# Side-chain changes in a nanobody directed at UPF0102 protein DCM51_00045

The site on UPF0102 protein DCM51_00045 poses a mixed chemical problem. A helix bearing aromatic, aliphatic and polar side chains lies beside a loop rich in small residues. A binder that covers both must fit nonpolar surface while compensating for the water it strips from polar groups.

Target sequence: MVPTPSHLLLGRWGEDLAASQLAALGWTILARQWRCPQGEADLIARDVDTGDLVVCEVKTRSSTRFGSPLEAITPQRMRRLQCVAYEWMRRFGHHGPVRIDAMAIIAPHDGSAVTIEHRRGLQ

Starting nanobody (VHH): QVQLQESGGGLVQAGDSLRLSCAASGRTLSLFSMGWFRQAPGKEREFVAGINWSGGKTHYADFVKGRFTISRDNVKNTVYLQMNSLKPEDTAVYYCAALPINIQTFSAEFVAYWGQGTQVTVSS

Predicted starting complex, target first:
């Protein structure tokens, strides 16, 4: 069996996979790991179909033993992501609609199929 | 943004073995399902073997009949095709291919990145 990424690298691998998934949809990846005084966003992209500026939170785990990765996104985290999105818009002059998405990735330790759930519009 | 380079092809006799390698640069192959395809002169490119992101599941075209084995080493960013009991009918250019991670069907139309190909010639 080819080694699965260690827990130290699983988050980075998951973000790479998420970016690849969005790019395959034709979305433009505008930034990765973007930091500002209000917080950090895993991915910032433009949805090709709607034109929305999307901040996509990526959660990666090896199982659903502790619930869905999407259940870990708290209202406080949502508010911070919204603030990050508005800072992006202010800094780079984007004035269109903003959306917060989440991408939950399960990469099983046994190397079976990866589960990817892309939830659009968390608010 | 993924570059794939095959090696290991050549001229061999029927019954011989060859091992093809496919090295990748740009991005880790663990983000992809991987496959080998082949194309004989005057024919369409056809599926040979496929392997999921981790190496835990493999797929083979019917004509392989247990003679070929696909494997991957995600640490070395490399995919292999071990070809045993080669026949003249196996003569073709062999291509490494990267496909979406959760691909259900290994079809050429879904390939995201192709390698340059390596010639395998099996003489009788």
């Amino acid at each position: 069996m080819v080694p699965t990424p260690s827990h130290l690298l699983l988050g980075r691998w998951g973000e790479d996979l998420a970016a690849s998934q969005l790019a395959a949809l034709g979305w433009t990846i505008l930034a990765r790991q973007w930091r500002c005084p209000q917080g950090e966003a895993d991915l910032i992209a433009r949805d090709v179909d709607t034109g929305d500026l999307v901040v996509c939170e990526v959660k990666t785990r090896s199982s659903t033993r502790f619930g869905s990765p999407l259940e870990a996104i708290t209202p406080q985290r949502m508010r911070r992501l919204q603030c990050v999105a508005y800072e992006w818009m202010r800094r780079f002059g984007h004035h269109g609609p903003v959306r917060i998405d989440a991408m939950a990735i399960i990469a099983p330790h046994d190397g079976s199929a990866v589960t990817i759930e892309h939830r659009r519009g968390l608010q | 943004q993924v570059q794939l380079q095959e090696s290991g092809g050549g001229l061999v006799q029927a019954g011989d073995s060859l091992r093809l390698s496919c090295a990748a640069s740009g991005r880790t192959l663990s983000l992809f399902s991987m496959g080998w395809f082949r194309q004989a002169p005057g024919k369409e490119r056809e599926f040979v073997a496929g392997i999921n992101w981790s190496g835990g599941k493999t797929h083979y075209a019917d004509f392989v009949k247990g003679r070929f084995t696909i494997s991957r080493d995600n640490v070395k960013n490399t995919v292999y095709l071990q070809m045993n009991s080669l026949k003249p009918e196996d003569t073709a250019v062999y291509y490494c291919a990267a496909l979406p991670i959760n691909i259900q069907t290994f079809s050429a139309e879904f390939v995201a990145y192709w390698g340059q190909g390596t010639q395998v010639t099996v003489s009788s």

Structures and outcomes alike are computational: each verdict comes from a model's assessment of the interface, not from an assay. Residues are numbered sequentially along each chain, not by an antibody scheme. Each design is made from, and compared with, the best so far, called the template.

In the starting model, binder residues R27, S30 and L31 of CDR1 meet the target helix, while N52, W53 and S54 of CDR2 hydrogen-bond to the target loop. In CDR3, I101 touches both elements and N102 bonds to the loop backbone.

## Design 1: I103T

I103T is a predicted gain for binding. This CDR3 position makes no persistent contact with the target as either isoleucine or threonine. The change keeps a β-branched shape and adds polarity, but the contacts do not explain the gain. This design becomes the template.

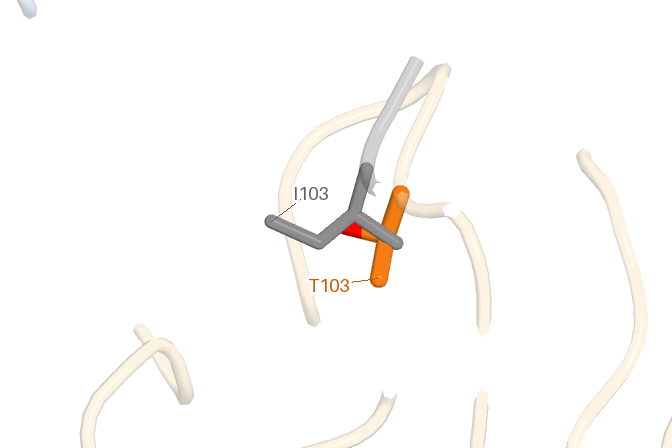
I103T, with the old side chain gray and the new one orange; target residues, blue in the close-ups, are too distant to appear here. The close-ups each come from a single predicted structure, whose polar contacts are dashed; a bond that most other predictions lack is treated as absent in the text.

## Design 2: L31F, W53F, I101M and N102T

With L31F, W53F, I101M and N102T together, the nanobody is predicted to be a far looser binder than the template. In the template, binder L31, W53 and I101 all lie against target W13, while binder W53 and N102 hydrogen-bond to the backbone of target S112 and V114, respectively. The variant cannot be placed reliably, so its contacts are unknown. Reshaping the cluster and removing the indole NH could both matter, but no single change can be blamed. The template is retained.

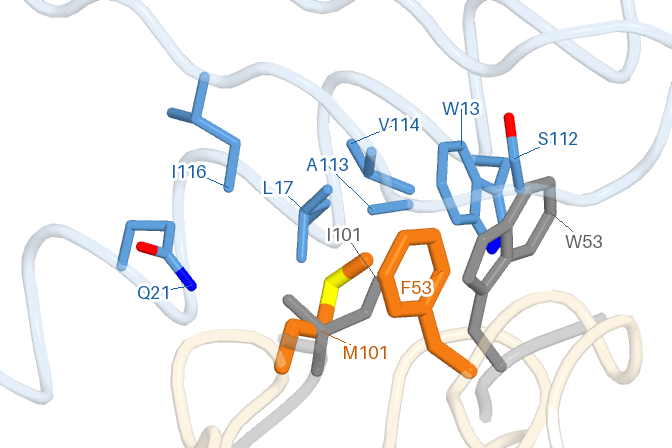
W53F and I101M, overlaid on the template's pose, with target W13, L17, S112 and V114 among the residues drawn.

## Design 3: L31I

Under L31I, the interface is expected to become stronger. Isoleucine at this CDR1 position rests against target W13, D16 and L17, just as leucine does. Since the isomers share the same partners, the benefit may come from shape: branching nearer the backbone restricts the side chain and may seat it better on the helix. L31I is carried forward.

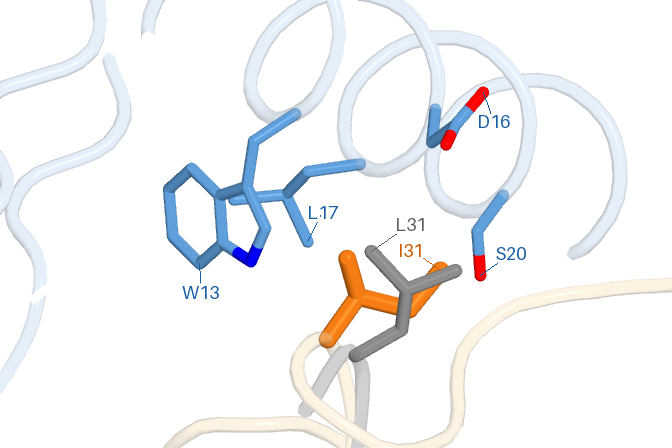
L31I beside target W13, D16, L17 and S20.

## Design 4: W53V

W53V seems, in the prediction, to hurt binding severely. The template's CDR2 tryptophan lies against target W13, A107, G111 and V114 and hydrogen-bonds to the backbone of target G111 and S112. With valine, the model finds no dependable binding arrangement. Valine is nonpolar but probably too short to bridge helix and loop, and its side chain cannot form hydrogen bonds. The change is discarded.

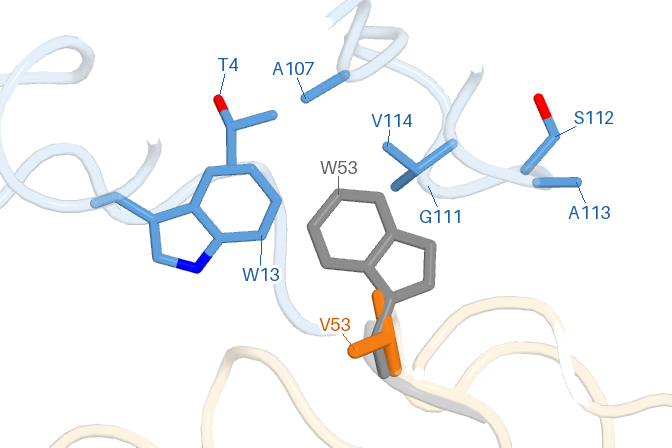
W53V, overlaid on the template's pose, with target residues including W13, A107, G111, S112 and V114.

## Design 5: K57R

K57R is computed to be binding-neutral. Neither lysine nor arginine at this CDR2 position engages the target consistently, and the positive charge is preserved, which fits the lack of effect. The template keeps K57.

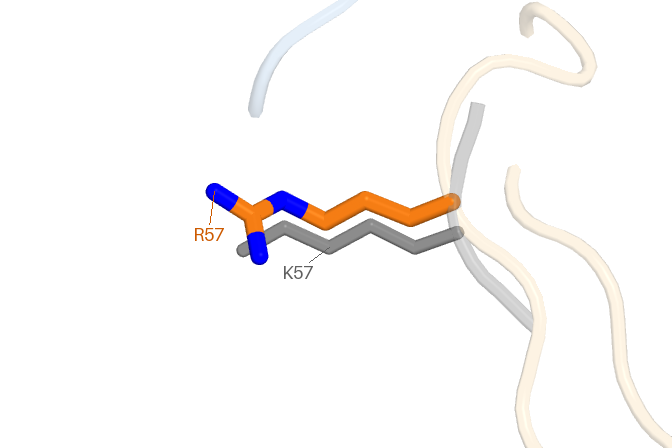
K57R, with no target residue near enough to draw.

## Design 6: F106Y

The F106Y design is modelled as about as tight a binder as the template. This CDR3 ring has no lasting target contact with or without the hydroxyl, so the added group apparently finds no partner across the interface. The template is unchanged.

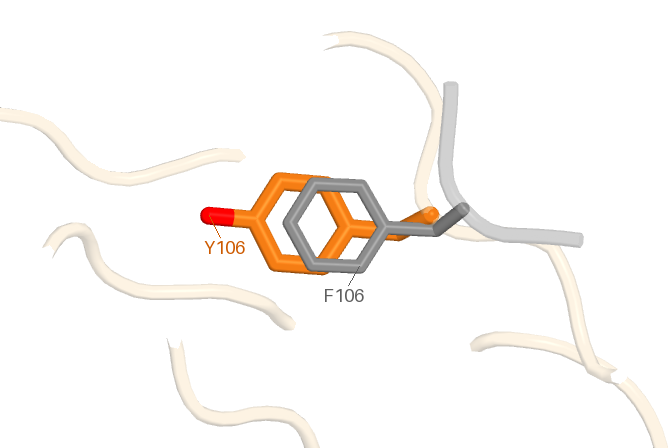
F106Y, with no target residue within drawing distance.

## Design 7: W53S

Under W53S, the interface is predicted to become much weaker. The tryptophan that spans target W13 and the loop around target G111 is gone, and no trustworthy complex emerges. Serine can form hydrogen bonds but has little reach or surface. Since small nonpolar and small polar replacements both fare badly, the size of the indole is probably important. W53 stays.

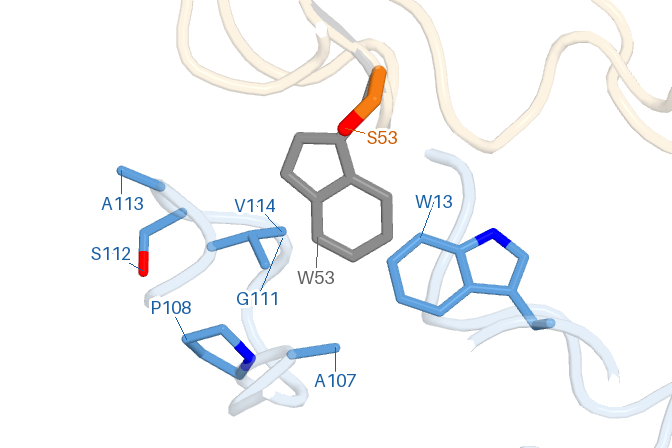
W53S, overlaid on the template's pose, with target W13, A107, P108 and G111 through V114.

## Design 8: G56S, Q104T, F106Y and E109S

Taken together, G56S, Q104T, F106Y and E109S seem to help predicted binding. In CDR2, G56 has no stable target contact, whereas S56 hydrogen-bonds to the backbone of target G111. The three CDR3 positions make no sustained contact before or after.

Target G111 has no side chain to shield its backbone, so a short hydroxyl group suits it. The new bond is a plausible source of the gain, particularly as F106Y alone is neutral, but G56S is not tested separately. All four changes enter the template.

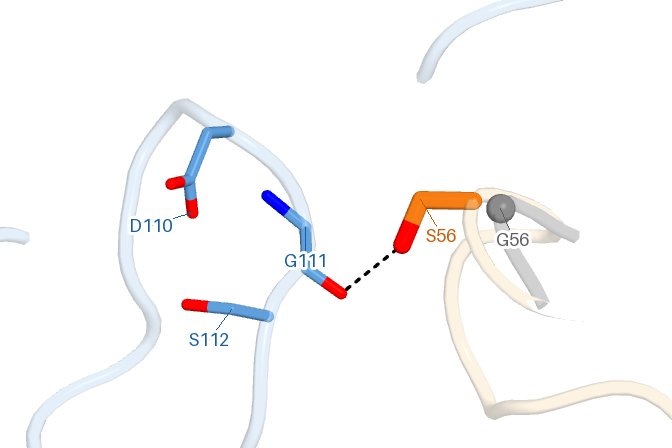
G56S beside target D110, G111 and S112.

## Design 9: S30Y

S30Y is a predicted loss for binding. Binder S30, in CDR1, hydrogen-bonds to target W13 through both its backbone and its side chain. Tyrosine keeps the backbone bond but exchanges the other for packing against the same residue. Its hydroxyl probably sits too far out to stand in for that of serine, and the ring contact apparently does not compensate. S30 is kept.

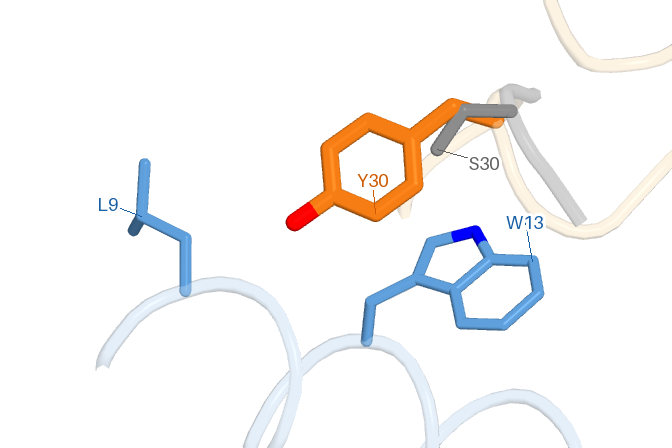
S30Y beside target L9 and W13.

## Design 10: I31L, W53S, S56R and I101L

Combining I31L, W53S, S56R and I101L gives a binder computed to be far looser than the template. The original residues at 31, 53 and 101 surround target W13, and those at 53 and 56 bond to the backbone of target G111. The variant's placement is too uncertain to assign contacts. W53S, very damaging alone in an earlier template, could be sufficient, so little can be inferred about the other changes. None is adopted.

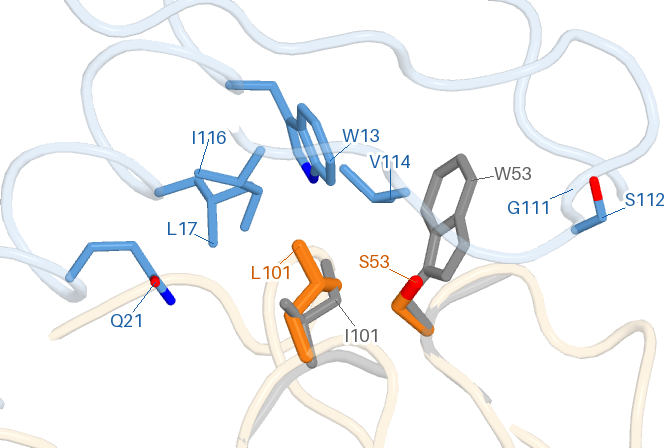
W53S and I101L, overlaid on the template's pose, with target residues including W13, L17, G111 and V114.

## Design 11: T28L, N52Q, S56H and N102M

Under T28L, N52Q, S56H and N102M, the modelled interface becomes much weaker. In the template, binder T28 only grazes target D16, whereas binder N52 and S56 bond to the backbone of target G111. Binder N102 lies against target A113 and V114 and bonds to the latter's backbone. The variant has no well-defined docking geometry. Larger side chains may disturb the close approach to the loop, although the individual effects cannot be separated. The template stands.

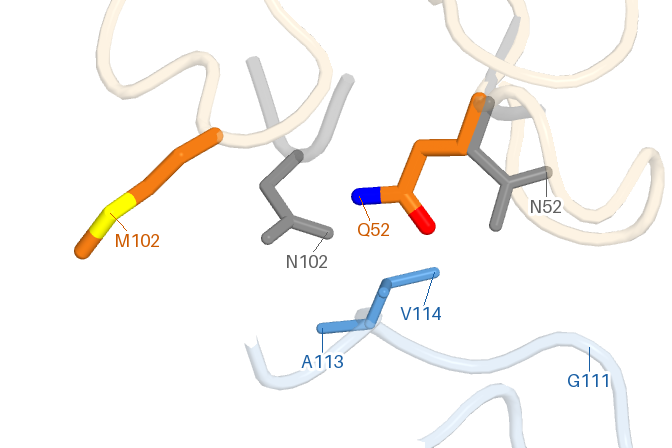
N102M and N52Q, overlaid on the template's pose, with target G111, A113 and V114.

## Design 12: S54Q

S54Q seems to hurt binding in the model. Binder S54, in CDR2, touches target G111 and bonds to its backbone. Glutamine reaches further, bonding to target T4 and the backbone of target P108, H109 and G111, while its own backbone pairs with that of target V2.

Its neighbours lose contacts, however: binder N52 and W53 no longer bond to target G111, and W53 also stops packing against it. The longer side chain probably gains its bonds at the expense of a better fit for CDR2 as a whole. S54 is retained.

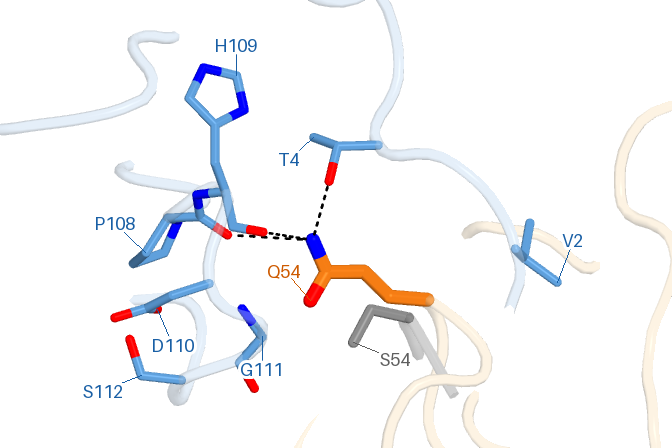
S54Q with target V2, T4 and P108 through S112.

## Design 13: S30W

S30W is a loss for computed binding. The new tryptophan lies against target P5 and W13 and keeps the backbone bond to W13, but the serine's side-chain bond disappears. As with tyrosine, added aromatic surface appears to be a poor exchange for a well-placed hydroxyl. The change is not carried forward.

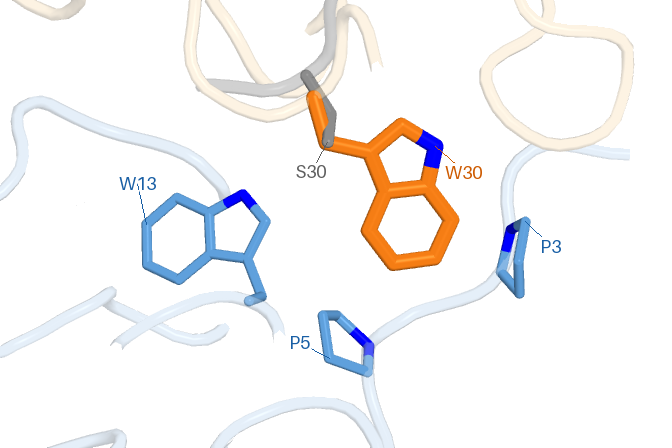
S30W beside target P3, P5 and W13.

## Design 14: I31L, F32W, I101V and N102D

The design carrying I31L, F32W, I101V and N102D is expected to bind far more loosely than the template. Before the changes, binder I31 and I101 share target W13 and L17, binder F32 just brushes target S20, and binder N102 bonds to the backbone of target V114. Afterwards, the model cannot settle on a complex.

Although each change looks conservative, I31L reverses an earlier gain, F32W adds bulk, I101V shortens a packing side chain, and N102D replaces a hydrogen-bond donor with a negative charge. Any of these might contribute, and none is kept.

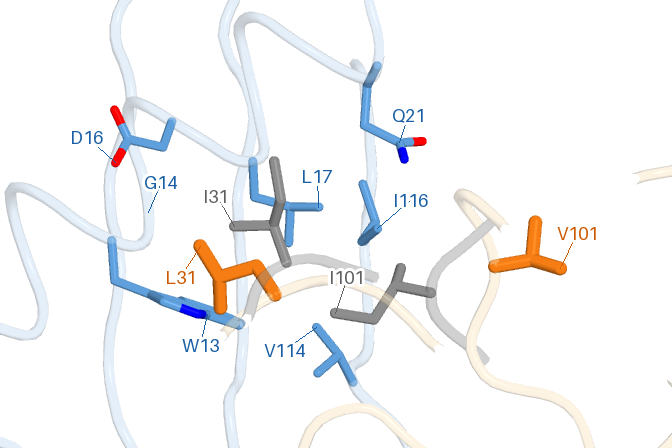
I31L and I101V, overlaid on the template's pose, with target residues including W13, D16, L17 and V114.

## Design 15: I101T

Under I101T, the interface is predicted to become weaker. Binder I101, in CDR3, contacts target W13, L17 and V114, whereas threonine retains only V114. The smaller, more polar side chain thus loses the helix, suggesting that this position needs enough nonpolar bulk to span both elements. I101 remains.

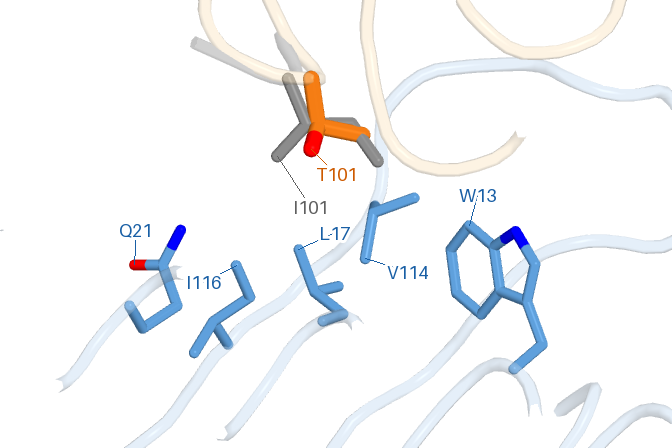
I101T with target W13, L17, Q21, V114 and I116.

## Final design: L31I, G56S, I103T, Q104T, F106Y and E109S

Design 8 is the best overall. It is predicted to bind far better than the starting nanobody, and its interface is modelled with confidence.

Final sequence: QVQLQESGGGLVQAGDSLRLSCAASGRTLSIFSMGWFRQAPGKEREFVAGINWSGSKTHYADFVKGRFTISRDNVKNTVYLQMNSLKPEDTAVYYCAALPINTTTYSASFVAYWGQGTQVTVSS

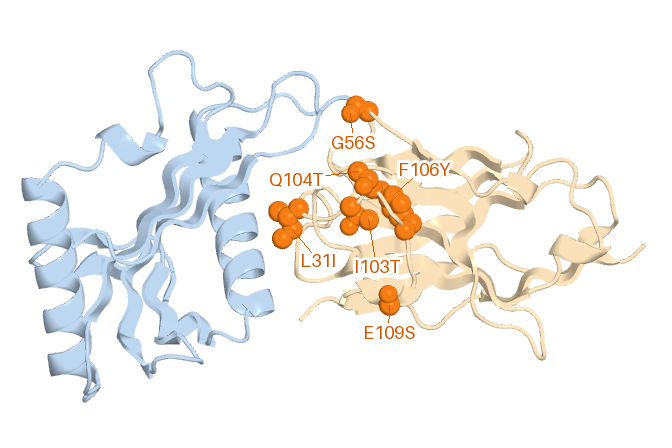
The final complex, with the target pale blue, the binder pale orange and the side chains that differ from the start as orange spheres.

The predictions favor a nonpolar core over target W13, L17 and V114. On the binder, this means isoleucine in preference to leucine at 31, tryptophan at 53 to bridge helix and loop, and an aliphatic side chain with the reach of isoleucine at 101.

Around that core, they favor short polar side chains. Binder S30 bonds to target W13, binder N52, S54 and S56 converge on the backbone of target G111, and binder N102 holds the backbone of target V114. Single changes support the serines at 30 and 54, whereas the case for 52, 56 and 102 rests on contacts and combined changes. Away from the contacts, conservative changes at binder positions 57 and 106 are tolerated, and threonine is preferred to isoleucine at 103 for no evident structural reason.

The predictions disfavor shrinking binder W53, making position 101 smaller and polar, placing large aromatic groups at 30, and lengthening 54 to glutamine. At this site, new contacts appear to be of little value when they displace the close hydrogen bonds already present.